# Side-chain replacements in a nanobody directed at CopZ

The starting design was a 126-residue nanobody (VHH) modelled against CopZ, a copper chaperone from Bacillota. It sat across a target helix and the loop that follows, with CDR2 along the helix and CDR3 over the loop.

Target sequence: MKETTIKVQGMTCQHCVKAVSGALIKLPGVKDAQVNLEKGEVTVSYHDGLVNVQAMKDAIEGQGYDLG

Starting nanobody: QVQLQESGGGLVQAGGSLRLSCAASGRIDSYKLMGWYRQAPGKEREFVATILGQYYTTYADSVKGRFTISRDNAKNTVYLQMNSLKPEDTAVYYCAAGRRRRGGGNYEGESYFDYWGQGTQVTVSS

The predicted pose of the binder on its target:
Amino acid sequence: MKETTIKVQGMTCQHCVKAVSGALIKLPGVKDAQVNLEKGEVTVSYHDGLVNVQAMKDAIEGQGYDLG
Amino acid sequence: QVQLQESGGGLVQAGGSLRLSCAASGRIDSYKLMGWYRQAPGKEREFVATILGQYYTTYADSVKGRFTISRDNAKNTVYLQMNSLKPEDTAVYYCAAGRRRRGGGNYEGESYFDYWGQGTQVTVSS
């Protein structure tokens, strides 16, 4: 079980939080996704054998948010 | 500004496989969304598959489990691996390039795509 924190630009409300966390939770291997709206970050707990960080980044970008 | 060139089409027997390629060139940096559509004679063009980035993929229900979209960023090329082909898969296959949008979704609509290739014919005989 690993954890990573990804910076996400443009999250301004709880709808944004649900979109980002929902997309991450659907990925096989993601156990939890906690958004810190004030910092613009999401912390993801995951099994590194089932999912990689790039797949998480692609899913977040797929919701329309830039990273970093 | 973006040019898309499909290849890999042809004639194949039912149950067979083909791999389509779509080479992209030009100002492609902001076009992270790529897709495949197809059009059979007398029908409207329909969604087949999309990919955003490396791993964010969506498939039409009719091709799930048989078709796989992928990309090679070093070659700026998107692929469609088509297995277990059926006569119903006979169509001209089009590659498309577009941009993601806020609220994203599964990117099945043609309005997400700004550039289209000229198409490659796939014919599946029984």

Residues are numbered sequentially along each chain, not by an antibody scheme. In CDR2, binder L52, Y55 and Y56 lay against the helix between target Q54 and G62, while the backbones of binder Q54 and Y55 hydrogen-bonded to target D58. Binder K32 and R100 formed salt bridges with target E61 and D66, respectively, and CDR3 made hydrogen bonds to the target backbone. Nothing here was measured: the structures were predicted, and every binding outcome was inferred from them. Each step was built on and compared with the working design, the best obtained up to that point.

## Step 1: Y107Q

Binder Y107, in CDR3, rested against target G62 and hydrogen-bonded to its backbone. Its replacement by glutamine matched the working design in silico and was not kept. The glutamine could not be placed reliably, but the tie suggested that the ring was dispensable.

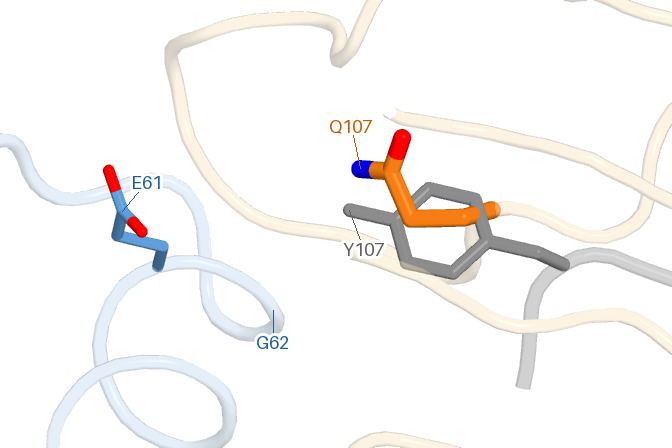
Y107Q near target E61 and G62, with the old side chain in gray, the new one in orange and target residues in blue. Each close-up shows one of several predicted models, with close polar atoms joined by dashes; the text goes by what most predictions agree on, which may be fewer bonds.

## Step 2: Y56G

Glycine replaced binder Y56, a CDR2 residue lying against target D58 and G62. The variant underperformed in silico and was dropped. Its binding geometry was uncertain. Target G62, having no side chain, probably leaves a flat patch of helix that a ring can cover and another glycine cannot.

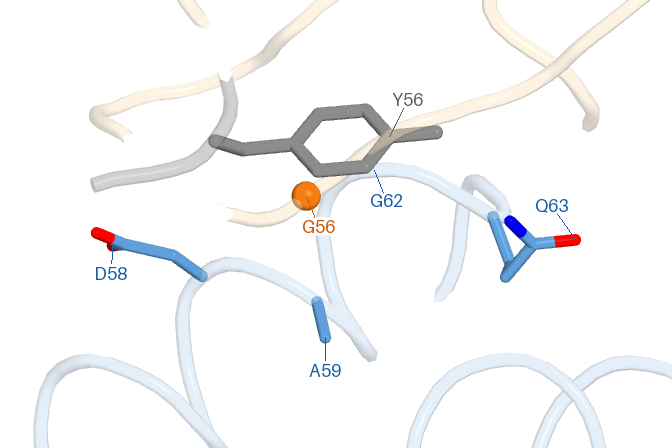
Y56G with target D58, A59, G62 and Q63.

## Step 3: Y56E+R102H

Binder Y56 became glutamate, and histidine replaced CDR3 residue R102, which hydrogen-bonded to the backbone of target G64 and leaned on target Y65. In silico, the pair underperformed and was discarded. No dependable arrangement emerged. A carboxylate near target D58 could have been repelled, and histidine lacks arginine's reach, but the two effects were not separated.

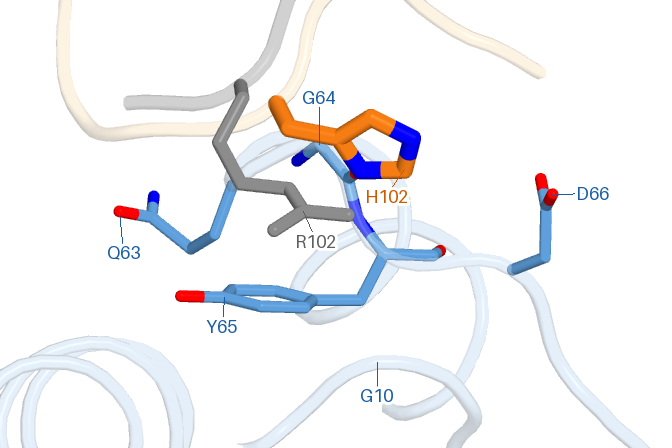
R102H, overlaid on the earlier design's pose, with target G10, Q63, G64, Y65 and D66.

## Step 4: G104N

Binder G104, in CDR3, only grazed target G62 and Q63. Asparagine here left the computed standing about the same, and glycine stayed. The variant's placement was too uncertain for contacts to explain the result.

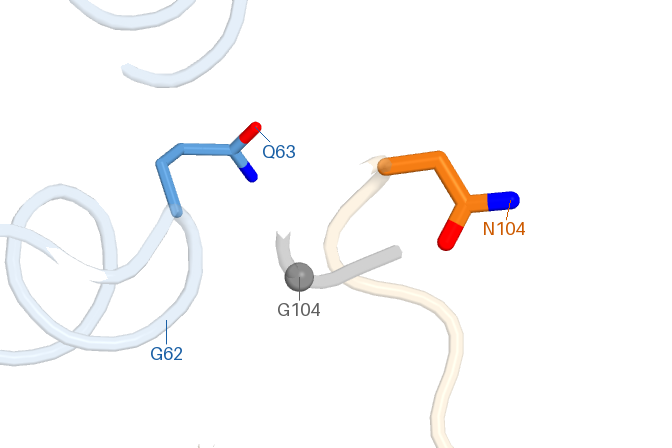
G104N, overlaid on the earlier design's pose, beside target G62 and Q63.

## Step 5: R102Y

Binder R102, with its contacts to target G64 and Y65, was now replaced alone, by tyrosine. This underperformed the working design in silico and was set aside. The model settled on no trustworthy geometry. Together with step 3, the result suggested that a long, positively charged side chain suits this loop, beside acidic target D66, better than a ring does.

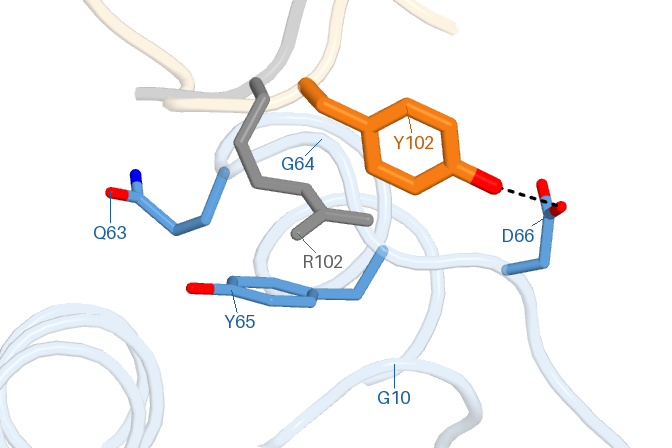
R102Y with target G10, Q63, G64, Y65 and D66.

## Step 6: G104V+N106D

Valine replaced binder G104, at the edge of target G62 and Q63, and aspartate replaced binder N106, which had no lasting target contact. The combination drew level in silico and was not adopted.

V104 skimmed target G62 and G64, and D106 stayed unengaged. Binder R102 gained a salt bridge to target D66, and binder G103 a backbone hydrogen bond to target G64. However, binder L52 lost contact with target G62, and binder R100 lost its hydrogen bonds to the backbone of target E61 and Y65. Gains and losses may have cancelled.

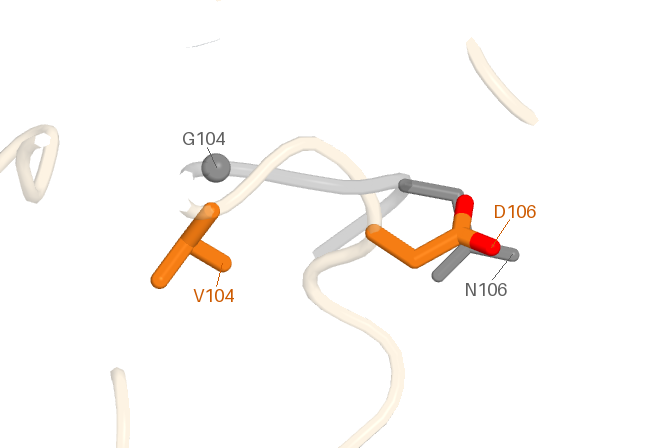
G104V+N106D, with the old binder overlaid on the new pose and no target residue near enough to draw.

## Step 7: G104V+Y112R

The same valine was paired with arginine in place of binder Y112, a CDR3 residue without a persistent target contact. Again the computed result was a tie, and the working design stood. R112 found no partner, and the contact shifts of step 6 recurred, plus a hydrogen bond from binder Y56 to target Q63. The shared valine plausibly drove the recurring shifts.

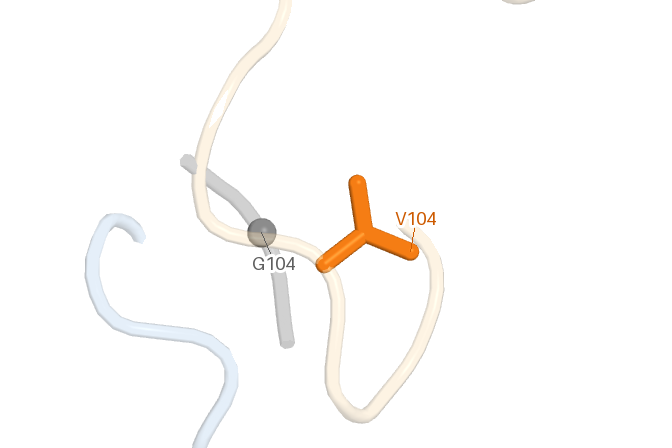
G104V, with the old binder overlaid on the new pose and no target residue within drawing range.

## Step 8: G105P

Proline replaced binder G105, a CDR3 residue that brushed target G62. The variant neither outperformed nor underperformed in silico and was not retained. P105 made only glancing contact with target G62 and Q63. Binder Y56 gained a hydrogen bond to target Q63, while binder L52 and R100 lost the same contacts as in step 6. The loop apparently tolerated a rigid residue without profiting from it.

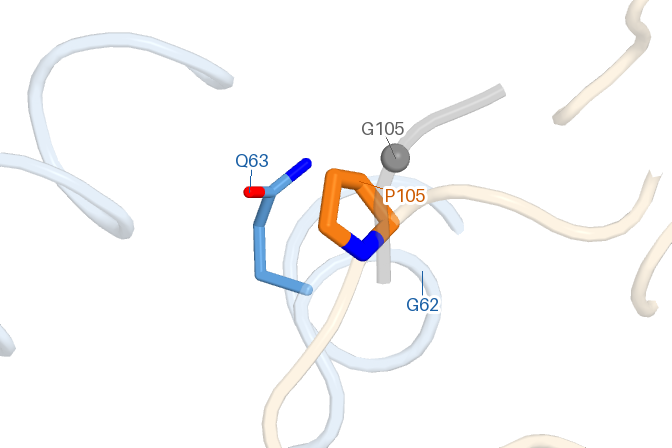
G105P beside target G62 and Q63.

## Step 9: Q54H

Binder Q54, in CDR2, hydrogen-bonded to target D58 through its backbone. With histidine there, predicted performance was comparable, so glutamine remained. The bond survived, as expected for one made by the main chain, although binder R100 no longer rested against target E61.

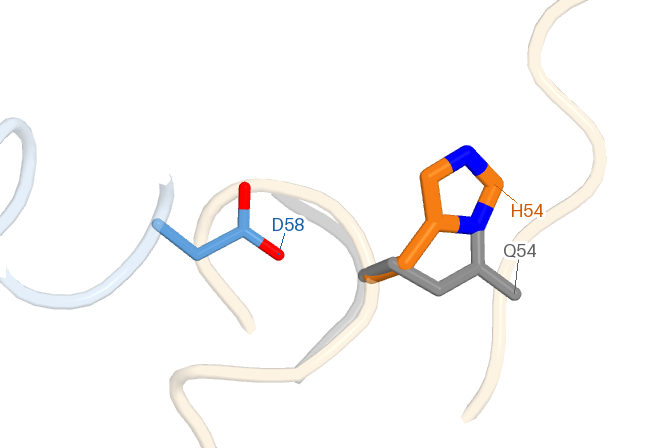
Binder Q54H beside target D58.

## Step 10: R101H

Binder R101, in CDR3, lightly touched target G62, Q63 and G64 and was changed to histidine. The variant was on a par with the working design in silico and was not carried forward. H101 grazed only target G64. Binder R102 lost its contact with target Y65, and binder G103 its backbone bond to target Q63, suggesting that neither interaction was decisive.

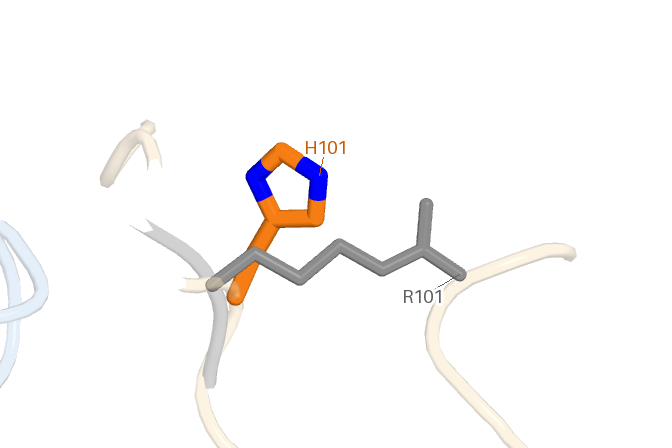
R101H, with no target residue close enough to draw.

## Step 11: S111E

Glutamate replaced binder S111, a CDR3 residue with no stable hold on the target. It made no appreciable difference in silico, and serine was kept. Contacts were unchanged, so the new charge probably lay too far from the acidic site to matter.

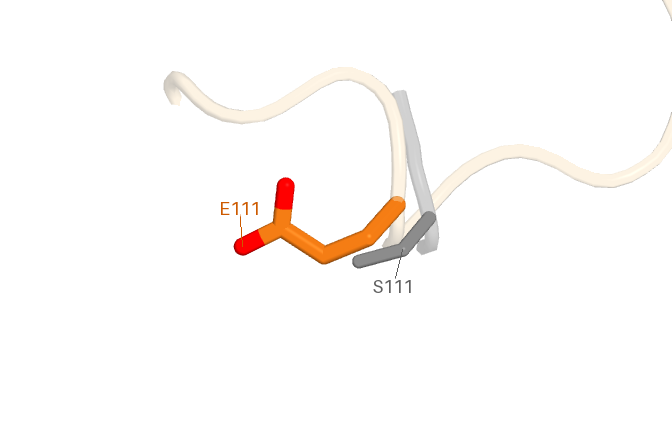
S111E, with no target residue near enough to appear.

## Step 12: G105T

Binder G105, still in marginal contact with target G62, was replaced by threonine. This variant outperformed the working design in silico and took its place.

T105 settled against target Q63. Binder R102 gained the salt bridge to target D66 and binder G103 the backbone bond to target G64, while binder L52 and R100 gave up the same contacts as in step 6. That exchange had brought no benefit in steps 6 and 7, so the likelier cause was threonine's direct contact with Q63, firmer than either glycine or proline had made.

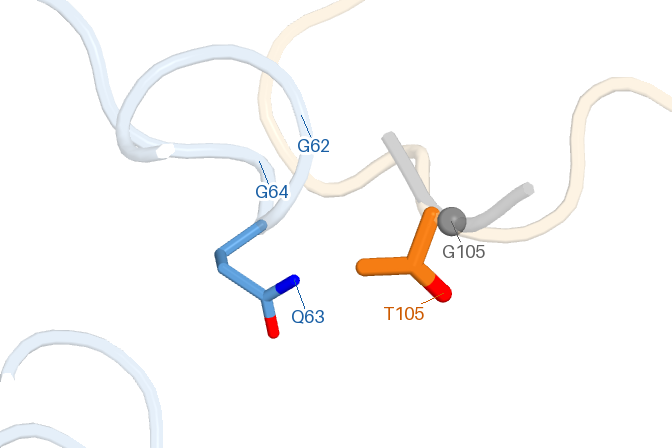
G105T, with the old binder overlaid on the new pose, beside target G62, Q63 and G64.

## Step 13: G104V

In the working design carrying T105, binder G104 skimmed target E61 through G64. Replaced by valine, it gave a variant that outperformed by a large margin in silico and became the working design.

V104 merely brushed target G62 and G64, so contacts did not explain the gain. A β-branched residue restricts the backbone, and two in succession may have steadied CDR3. The ties in steps 6 and 7 could mean that valine needed T105, or that its earlier partners had masked a benefit.

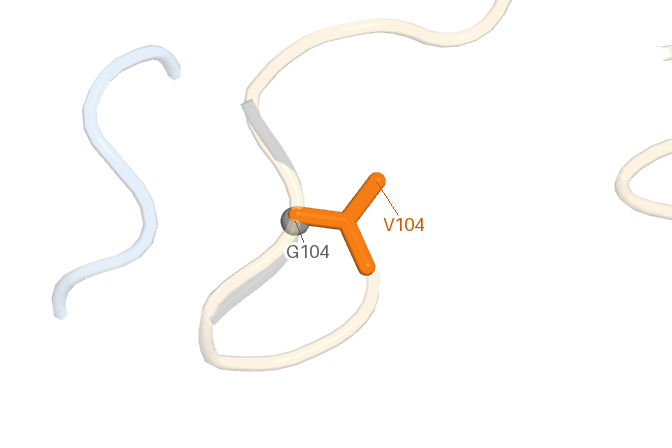
G104V, with no target residue close enough to show.

## Step 14: Y55L+Y56N

Leucine and asparagine replaced the adjacent CDR2 tyrosines. Binder Y55 had lain against target N52, Q54 and A55, hydrogen-bonding to N52 and, through its backbone, to target D58. Binder Y56 had covered target D58, A59 and G62 and hydrogen-bonded to target Q63. The pair underperformed severely in silico and was rejected. No reliable geometry remained. The smaller side chains probably could not span the helix surface, though the share due to each was unknown.

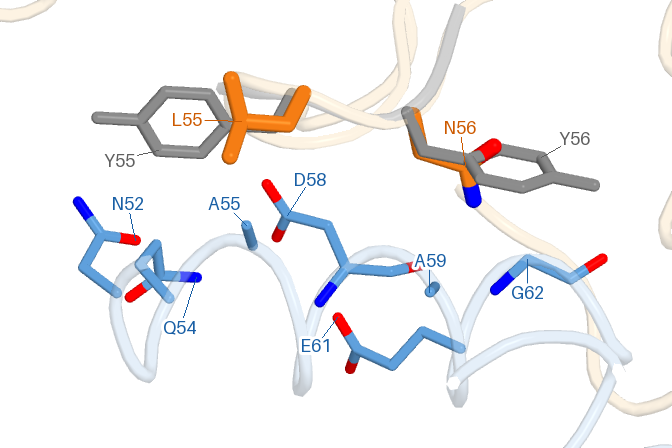
Y55L+Y56N, overlaid on the earlier design's pose, with target N52, Q54, A55, D58, A59, E61 and G62.

## Step 15: Y55P

Binder Y55 alone, with its contacts from target N52 to D58, was changed to proline. In silico this greatly underperformed, and tyrosine stayed. The variant could not be positioned with confidence. Proline lacks both the phenolic ring and a backbone NH to offer D58, and it may also have distorted CDR2.

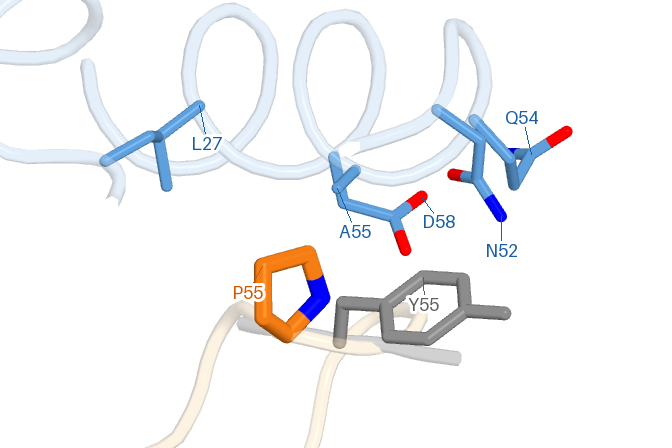
Y55P, overlaid on the earlier design's pose, with target L27, N52, Q54, A55 and D58.

## Step 16: M34A+R100Y

Alanine replaced binder M34, a CDR1 residue with no regular target contact. Tyrosine replaced binder R100, which by now leaned on target E61 and formed salt bridges with target E61 and D66. Together they outperformed in silico, and both entered the working design.

A34 remained outside the interface. Y100 lay against target E61 and G64, hydrogen-bonding to the backbone of target G64, Y65 and D66 and to the D66 side chain. Binder R102 also came to rest against D66. The tyrosine's fit to this loop may have outweighed the lost salt bridges, but neither replacement was tested alone.

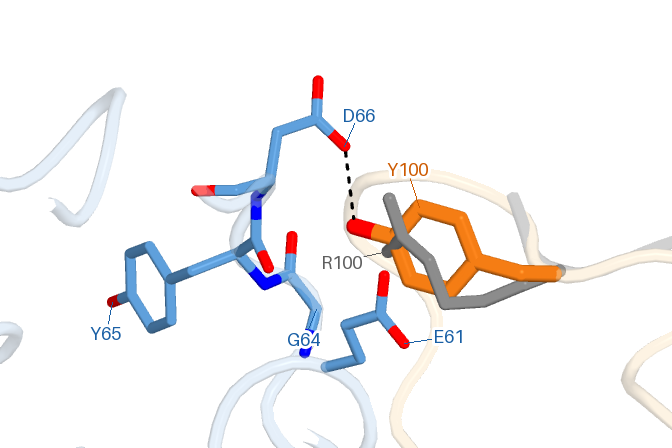
R100Y with target E61, G64, Y65 and D66.

## Step 17: G53L

Leucine replaced binder G53, a CDR2 residue in faint contact with target D58. The variant underperformed by a wide margin in silico and was abandoned. Its placement was unresolved. Leucine may have crowded the helix or disfavored a turn that requires glycine.

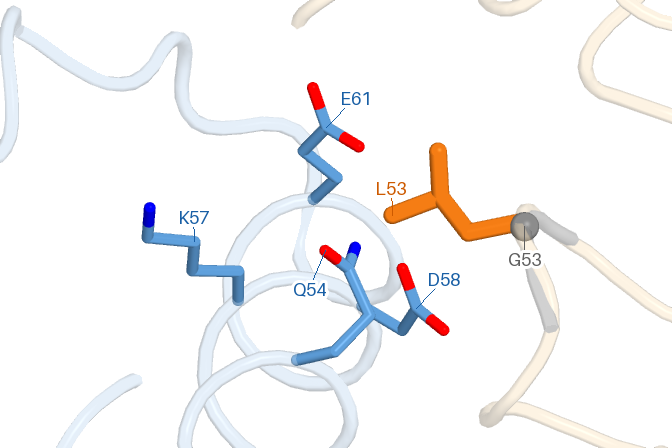
G53L, overlaid on the earlier design's pose, with target Q54, K57, D58 and E61.

## The design carrying M34A+R100Y+G104V+G105T

The best design overall came from step 16. It far outperformed the starting nanobody in silico, and its interface was predicted with confidence.

Final nanobody: QVQLQESGGGLVQAGGSLRLSCAASGRIDSYKLAGWYRQAPGKEREFVATILGQYYTTYADSVKGRFTISRDNAKNTVYLQMNSLKPEDTAVYYCAAGRYRRGVTNYEGESYFDYWGQGTQVTVSS

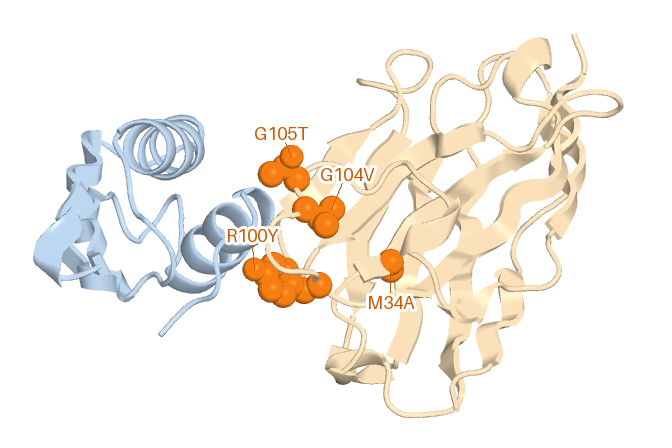
The whole final complex, with the target in pale blue, the binder in pale orange and side chains that differ from the start as orange spheres.

Along the target helix, the predictions favored tyrosines at binder positions 55 and 56, glycine at 53, and a CDR2 backbone free to hydrogen-bond to target D58. Binder K32 and L52 met target E61, although neither was varied. At the target loop, they favored arginine at binder position 102, paired with target D66, and tyrosine at 100, at least alongside M34A. Binder G103 supplied a backbone bond to target G64, followed by β-branched V104 and T105, the latter resting against target Q63.

The predictions disfavored shrinking the CDR2 tyrosines, proline at binder position 55, leucine at 53 and a ring at 102. Replacements tried at binder positions 54, 101, 106, 107, 111 and 112 brought little computed change. Overall, the modelled CopZ surface preferred aromatic cover over its small helix residues, positive charges near E61 and D66, and hydrogen-bond partners for its exposed loop backbone.